A phenylalanine on a short helical stretch, with two more close behind it in sequence, marked this site on the universal stress protein from Litoribrevibacter. The binder was a 77-residue minibinder.

Target sequence: MTNYSTILLAVDLSEESEKVIEPAKTFVNAFGSKIHVLHTIEPFAFAFGGDIPFDVVEIQDQLIEHAKENMRQLINKTGIEVVETDVVVGSVNAEVHRKAKEIDADLVIVGSHGRHGLALLLGSHASDVIHHAEYDVLAVRI

Starting binder sequence: MSKKAKLVEKYAMFLKMLAKGIAEDLEEIIDLVERVGDEAFENEEYSKEFDRKVDHYERTVSLYNDTMDAFIAYLNQ

Computed backbone of the complex, before any changes:
């Protein structure tokens, strides 16, 4: 039986992040899993093709700080036991894969907006992770 | 000009650029649908292109919302 002893949980820190955390708690209860939580912040180059005409370092620093505070609040509010939280700048697919390999994750839990009409063609992050996965992946509908 | 005033100006400029990016993302979605009609949803290649454009739009909106939230939090200090 797979232990699911080390789990990476990828959250977007929205109000819907609690829906991703519920299954993770179930795995802790069932397997005694160690939970690592990751949030990624899109690089500003993503939005502007790499050419920003003024210095945005302080804004990026404040986005990271705010995301870390939101992470703390999410962990406190949900009461999930975690061994690590991490906030990084990068693409979701690349950073999830890299972190999962770093911690030897057995399972990655990600949120998906589903394949339903209102969620229109969403879930690309979950699909990208599944196609390249060297670990099990659980996509939670949010 | 104070540090606060300079940072407020940078926030406003960055939010303005993101808003323009959102409009451009929507324009690309509109242009695709105008070009290929229902094939945007029925053709495998075009539906994947449509998905990528919607994903880009949603991620730009997410960054805008996060930036606005951080800006408001900064102003309330």
């Amino acid at each position: 039986m797979t232990n699911y002893s080390t789990i990476l949980l990828a959250v977007d820190l929205s109000e819907e992040s609690e829906k991703v955390i519920e299954p993770a708690k179930t795995f802790v209860n069932a397997f005694g899993s160690k939970i690592h939580v990751l949030h990624t912040i899109e690089p500003f180059a993503f939005a502007f093709g790499g050419d920003i005409p003024f210095d945005v370092v302080e804004i990026q620093d404040q986005l990271i700080e705010h995301a870390k505070e939101n992470m703390r609040q999410l962990i406190n509010k949900t009461g999930i036991e975690v061994v690590e939280t991490d906030v990084v700048v990068g693409s979701v697919n690349a950073e999830v894969h890299r972190k999962a390999k770093e911690i030897d994750a057995d399972l990655v839990i990600v949120g998906s907006h589903g394949r339903h009409g209102l969620a229109l063609l969403l879930g690309s992050h979950a699909s990208d992770v599944i196609h390249h996965a060297e670990y099990d992946v659980l996509a939670v509908r949010i | 000009m104070s540090k606060k005033a300079k940072l407020v100006e940078k926030y406003a400029m960055f939010l303005k650029m993101l808003a323009k990016g959102i409009a451009e993302d929507l324009e690309e979605i509109i242009d695709l649908v105008e070009r290929v009609g229902d094939e945007a949803f029925e053709n495998e290649e075009y539906s994947k292109e449509f998905d990528r454009k919607v994903d880009h739009y949603e991620r730009t909106v997410s960054l805008y919302n996060d930036t606005m939230d951080a800006f408001i939090a900064y102003l309330n200090q």

Every structure and every verdict on binding came from a prediction, and none was measured.

That phenylalanine, target F44, lay against binder F14 from helix 1 and binder L63 from helix 3. Along helix 1, binder M13, F14, M17 and L18 covered a hydrophobic patch around target F48 and F54, while binder Y11 hydrogen-bonded to target Q62. On helix 3, binder H56 and R59 rested on target F46, and R59 formed a salt bridge with target E42. Each mutant was made from, and compared with, the best binder so far, called the parent.

Introduced into the starting binder, D51W and Y74F were a neutral change for predicted binding. Position 51 held no steady target contact as aspartate or tryptophan, and position 74 only grazed target Q62 with or without its hydroxyl. Binder A70 and A73 picked up packing on target L63 and H66, to no evident benefit. The parent was kept.

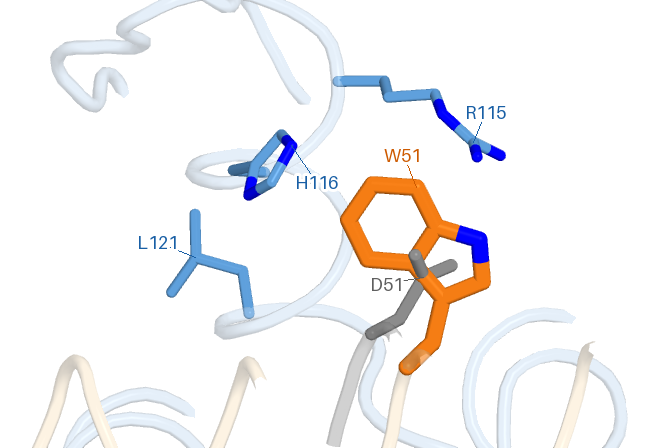
Binder D51W near target R115, H116 and L121, with the old side chain in gray, the new one in orange and target residues in blue. Here and below, any dashes link polar atoms that lie close in one sampled model; some don't hold up in repeat predictions, and the text doesn't count them.

For the L63D mutant, predicted affinity fell relative to the parent. The aspartate still lay against target F44 and added a hydrogen bond to the backbone of target A45, but the binder shifted, and its F14 and L18 came away from target F48. Putting a carboxylate against an aromatic ring probably cost more in lost hydration than the new bond repaid.

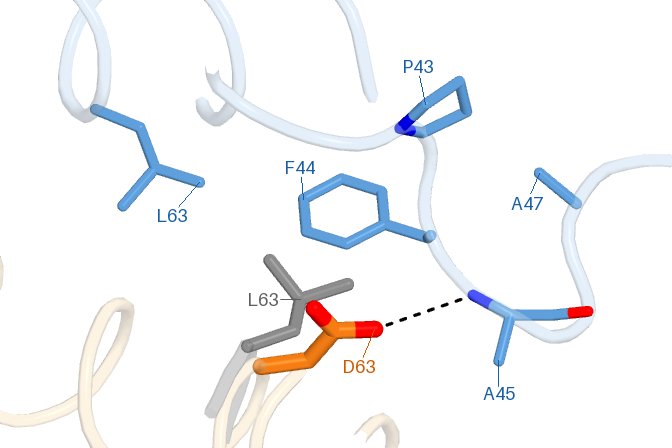
Binder L63D with target P43, F44, A45 and A47.

The R59I, Y74H form of the binder was predicted to grip the target less tightly. Isoleucine touched target E42 and F46 but could not form the arginine's salt bridge, and histidine gave up the tyrosine's faint contact with target Q62. Binder H56 also traded packing on target F46 for a hydrogen bond to its backbone. The loss could not be assigned to either mutation alone.

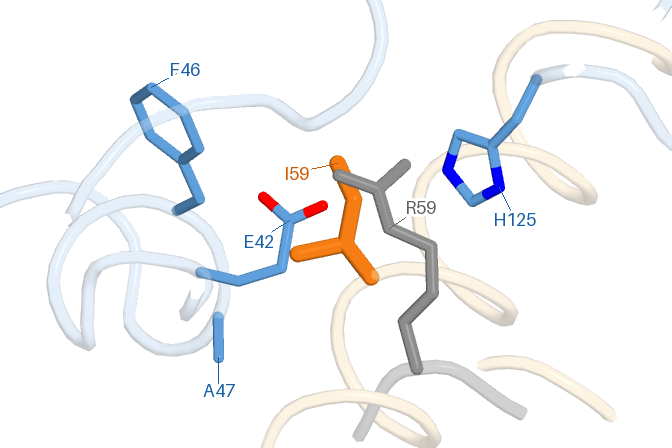
Binder R59I beside target E42, F46 and A47.

By the model's reckoning, the L7M, M13K mutant was about as good a binder as the parent. Methionine lay on target E58 as leucine had, and lysine took over the contact with target F54, presumably through the hydrocarbon part of its side chain. Neither mutation was carried forward.

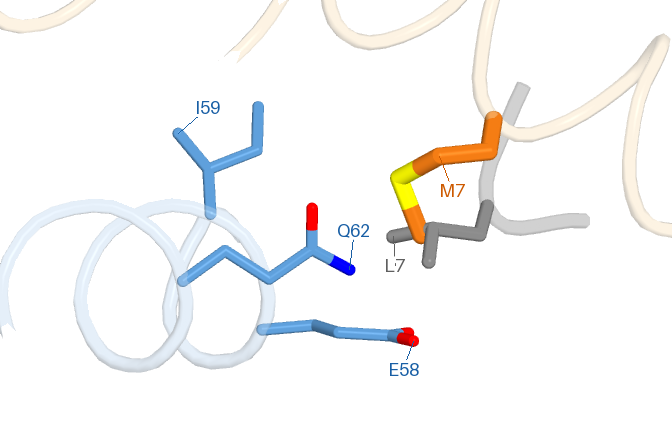
Binder L7M near target E58, I59 and Q62.

Introduced together, V54S and D69S were an improvement for predicted binding. Position 54 had no lasting contact before or after. At position 69, the aspartate had only brushed target H66, whereas the serine hydrogen-bonded to it through both backbone and side chain. Nearby, binder D66 gained a hydrogen bond to target H39, and binder T67 and A70 settled onto target L63. The smaller, uncharged serine may have let this end of helix 3 sit closer, though the pair did not isolate it. This mutant became the parent.

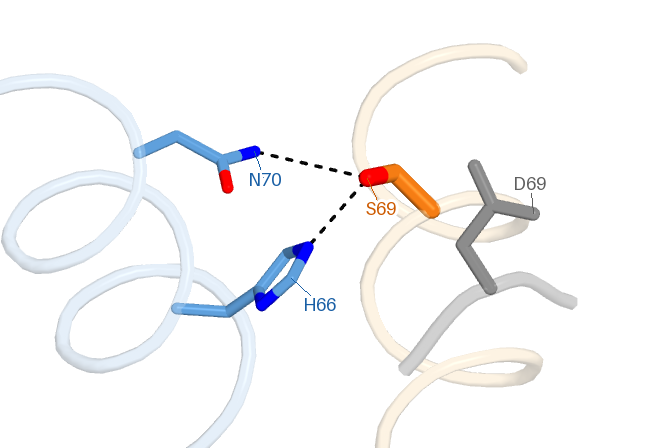
Binder D69S with target H66 and N70.

For the D55N, R59Y mutant, computed affinity stayed about level. Tyrosine lost the salt bridge to target E42 but lay across target E42, F46 and A47 and hydrogen-bonded to the backbone of target E42 and P43. The asparagine just reached target R115. The binder shifted, gaining a salt bridge from its K10 to target E58 and losing hydrogen bonds to target Q62 and H39. Gains and losses apparently cancelled, and the parent stayed.

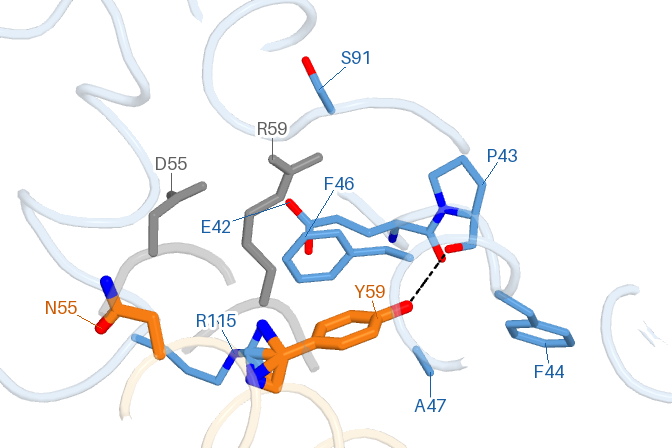
Binder R59Y and D55N with target E42, P43, F46, A47 and R115.

With L63T and Y74H, the binder was modelled as holding the target less tightly. Threonine still met target F44, and histidine skimmed target Q62 as tyrosine had. Elsewhere, binder R59 lost its packing on target E42, and binder D66 its bond to target H39. A shorter, partly polar side chain may have covered F44 less well, although Y74H could have contributed.

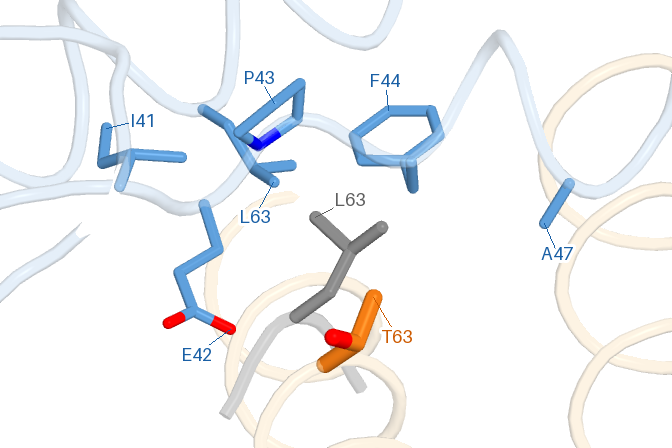
Binder L63T among target E42, P43, F44 and A47.

The model rated the L7Q, L63F mutant a weaker binder than the parent. Glutamine exchanged packing on target E58 for a hydrogen bond to target Q62, and phenylalanine spread beyond target F44 onto E42 and P43. However, binder R59 and A70 lost packing on target E42 and L63, and the hydrogen bond to target H39 disappeared. The ring may have gained its contacts at the expense of its neighbours.

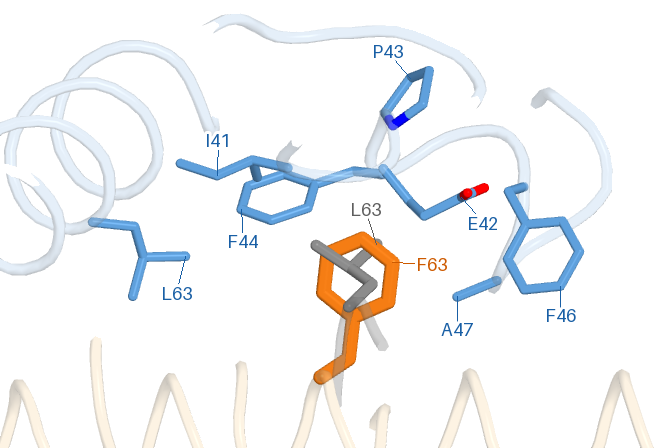
Binder L63F with target E42, P43, F44 and F46.

Introduced on its own, L18R was a setback for predicted binding. Leucine had rested on target F48, whereas arginine turned to target A47, touching it and hydrogen-bonding to its backbone. Binder F14 also lost contact with target V56 and I59. This edge of the hydrophobic patch seemed better served by a nonpolar side chain than by a charged one with an extra hydrogen bond.

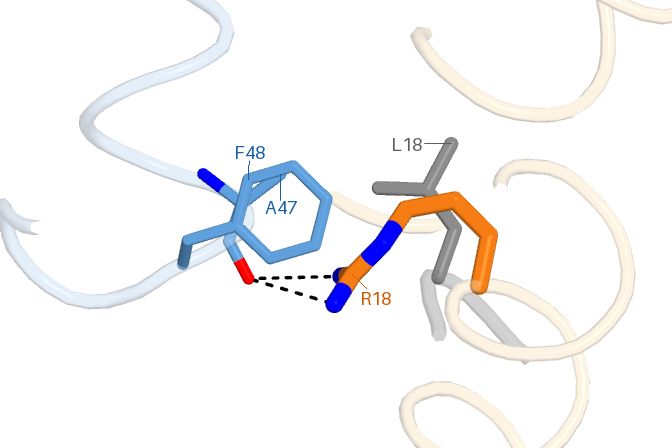
Binder L18R beside target A47 and F48.

For the L26A mutant, expected affinity stayed about level with the parent's. Neither leucine nor alanine engaged the target steadily, so shortening the side chain took nothing visible from the interface. The parent retained its leucine.

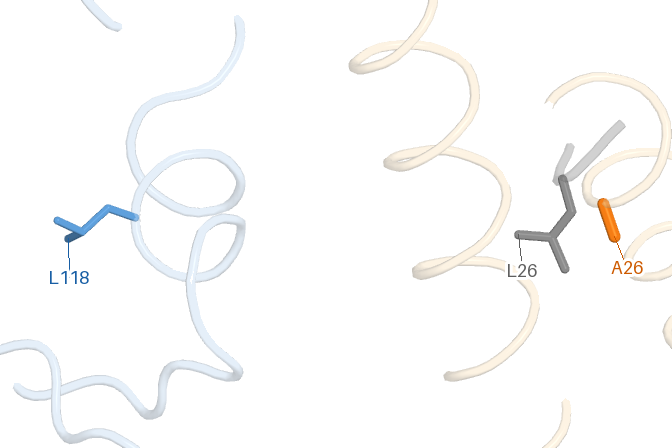
Binder L26A with target L118.

The Y11K, L63I form was predicted to hold the target more loosely. Lysine kept the tyrosine's contact with target I59 and its hydrogen bond to target Q62, but not its packing on Q62. Isoleucine touched target E42 as well as F44, while farther along helix 3 the bond to target H39 and the backbone bond to target H66 were lost. The missing ring, the isoleucine's branching next to the backbone, or both could have been responsible.

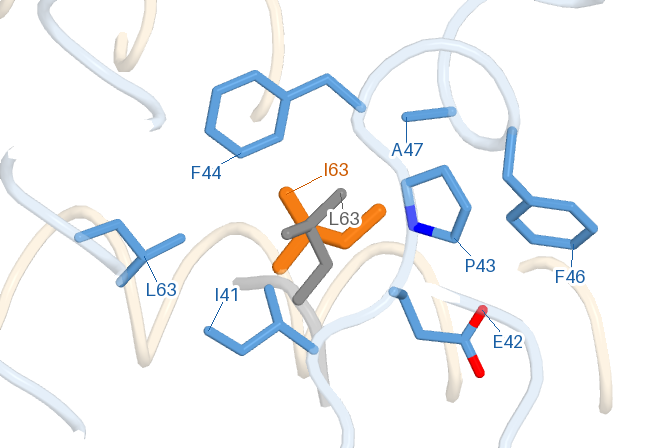
Binder L63I near target I41, E42 and F44.

By the model's reckoning, the E9L, D66E mutant was a stronger binder than the parent. Position 9 made no steady contact in either form. Glutamate kept the aspartate's hydrogen bond to target H39, and its extra methylene may have made that reach easier. Binder K10 gained a salt bridge to target E58 and packing on target I59, while some helix 3 contacts with target L63 and H66 lapsed. Neither mutation was tested alone, and both went into the new parent.

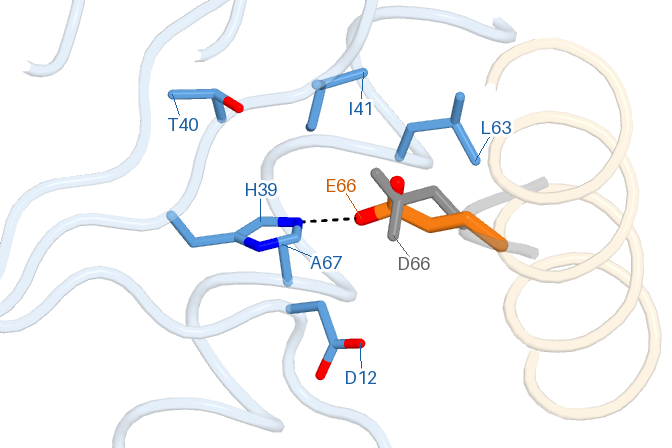
Binder D66E with target D12, H39, I41 and L63.

Introduced into this parent, F14K and E58A were a large setback for predicted binding. The mutant could not be placed reliably on the target, so its contacts were unknown. Binder F14 had sat among target F44, F48, F54, V56 and I59, whereas binder E58 had scarcely reached target L120. A charge in that hydrophobic pocket was the likelier cause, though it was not isolated.

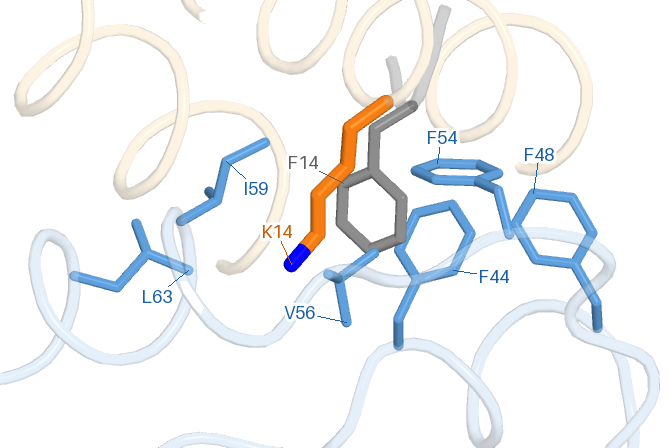
Binder F14K with target F44, F48, F54, V56 and I59.

For the S54V mutant, predicted affinity was essentially unchanged. Neither residue had a steady target partner, and the only contact lost was between binder M17 and target I52. Since this reversed V54S without clear cost, it pointed to D69S as the source of that pair's earlier gain. The parent kept its serine.

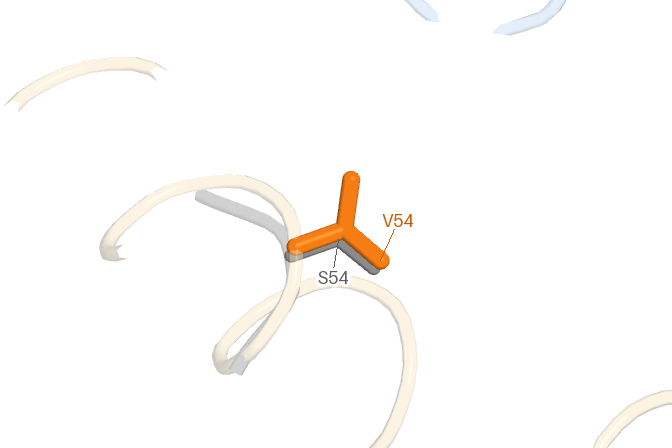
Binder S54V, with no target residue close enough to be drawn.

The L63M, E66R form was computed to grip the target far less tightly. Methionine extended from target F44 to E42 and A47. Arginine lost the glutamate's hydrogen bond to target H39 and made only glancing contacts with that histidine and its neighbours. Replacing a hydrogen-bond acceptor with a long, positively charged donor plausibly hurt, but the methionine's share was unknown.

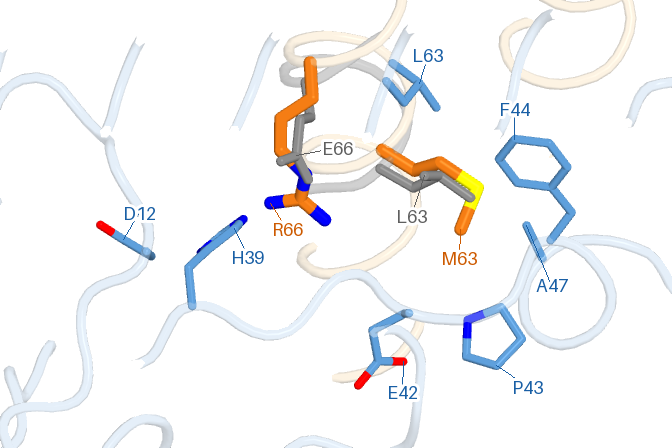
Binder L63M and E66R with target D12, H39, E42, F44 and A47.

The model judged the D51Y mutant about as good a binder as the parent. Aspartate had lightly touched target H116, and tyrosine found no steady partner. As with tryptophan earlier, an aromatic ring here added no contact of its own, and the mutation was not kept.

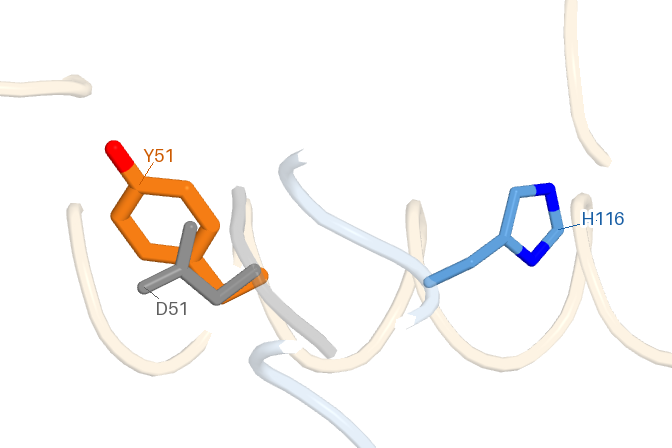
Binder D51Y near target H116.

Made together, L63V and A70L were a severe setback for predicted binding. No dependable arrangement of the complex emerged. In the parent, binder L63 had lain on target F44 and binder A70 on target H66. Valine may have been too short for the first contact, or leucine too bulky for the second, but there were no reliable contacts to check either idea against.

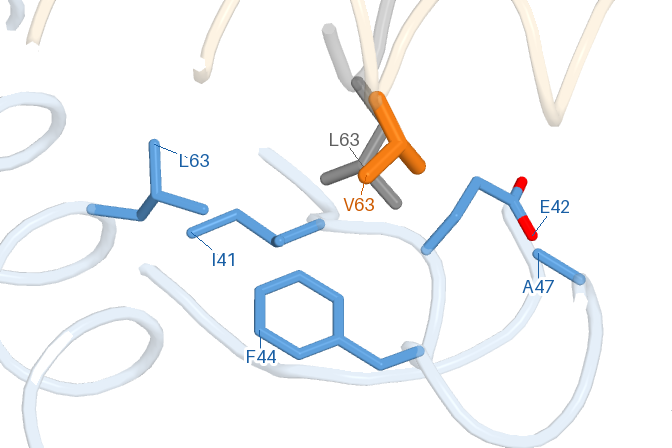
Binder L63V with target I41, E42, F44 and A47.

For the F14L mutant, predicted affinity rose relative to the parent. Leucine touched the same target residues as phenylalanine had: F44, F48, F54, V56 and I59. Around it, binder K3 replaced K10 in the salt bridge to target E58, binder K10 moved from target I59 to F54, and binder L7 reached target I59, while binder M17 left target I52. The pocket evidently did not need an aromatic ring, and a smaller nonpolar side chain may have let helix 1 seat better. This mutant became the parent.

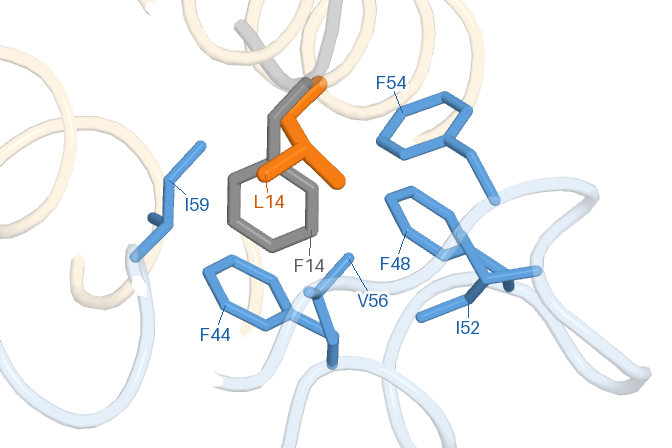
Binder F14L among target F44, F48, F54, V56 and I59.

The L7K, L63Q form was predicted to grip less tightly than the parent. Lysine stayed on target I59 but moved from target E58 to Q62. Glutamine hydrogen-bonded to the backbone of target E42 and gave up the leucine's packing on target E42 and F44. The salt bridge from binder K3 and the contact between binder H56 and target F46 also went. Lost cover on F44 was a plausible cause, though L7K may have shared in it, and neither mutation was kept.

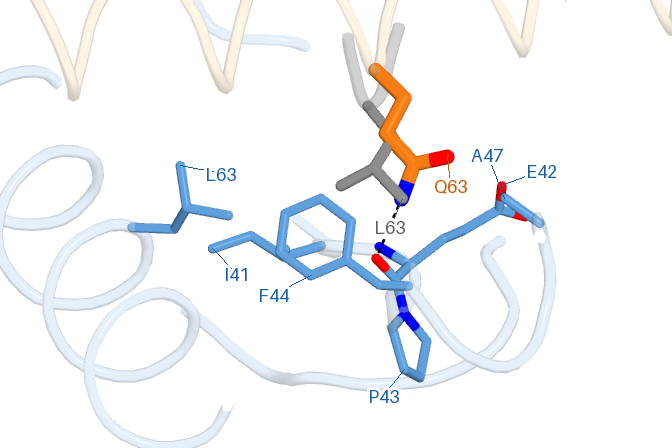
Binder L63Q beside target E42, P43 and F44.

The best design overall was the F14L mutant, which also carried E9L, V54S, D66E and D69S. Its predicted binding was far better than that of the starting binder, and its interface was modelled with confidence.

Final binder sequence: MSKKAKLVLKYAMLLKMLAKGIAEDLEEIIDLVERVGDEAFENEEYSKEFDRKSDHYERTVSLYNETMSAFIAYLNQ

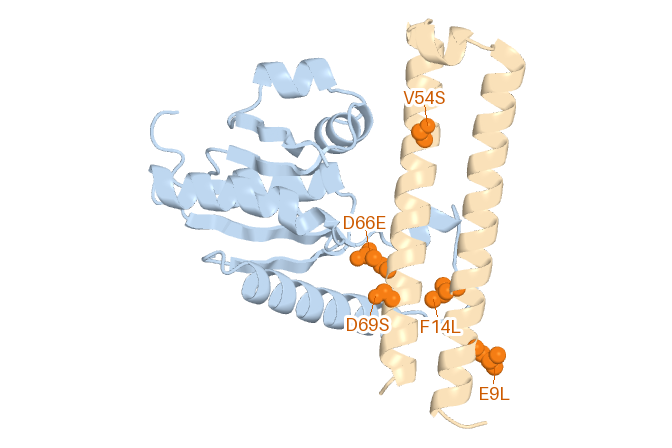
The whole final complex, with the target in pale blue, the binder in pale orange and the side chains that differ from the start as orange spheres.

Taken together, the predictions favored nonpolar cover for the target's phenylalanines. Binder position 14 filled the pocket around target F44, F48 and F54, where leucine did better than phenylalanine, and binder L18 on target F48 did better than arginine. Binder position 63, on target F44, was best left as leucine. Every mutant that changed it fared worse, whether the replacement was charged, polar or hydrophobic, although only aspartate was tested alone.

Around that core, the predictions favored hydrogen-bond partners for the target's histidines: a small serine at binder position 69 for target H66 and, less certainly because it arrived with E9L, a glutamate at binder position 66 for target H39. Binder Y11 on target Q62 and binder R59 on target E42 and F46 were retained, though tyrosine at 59 was tolerated alongside D55N. Changes at binder positions 26, 51 and 54 made little difference. The predictions argued most consistently against trading core packing for a charge or a lone hydrogen bond. Lysine at binder position 14, arginine at 66 and leucine at 70 also looked best avoided, each having been part of a double mutant with a large predicted loss.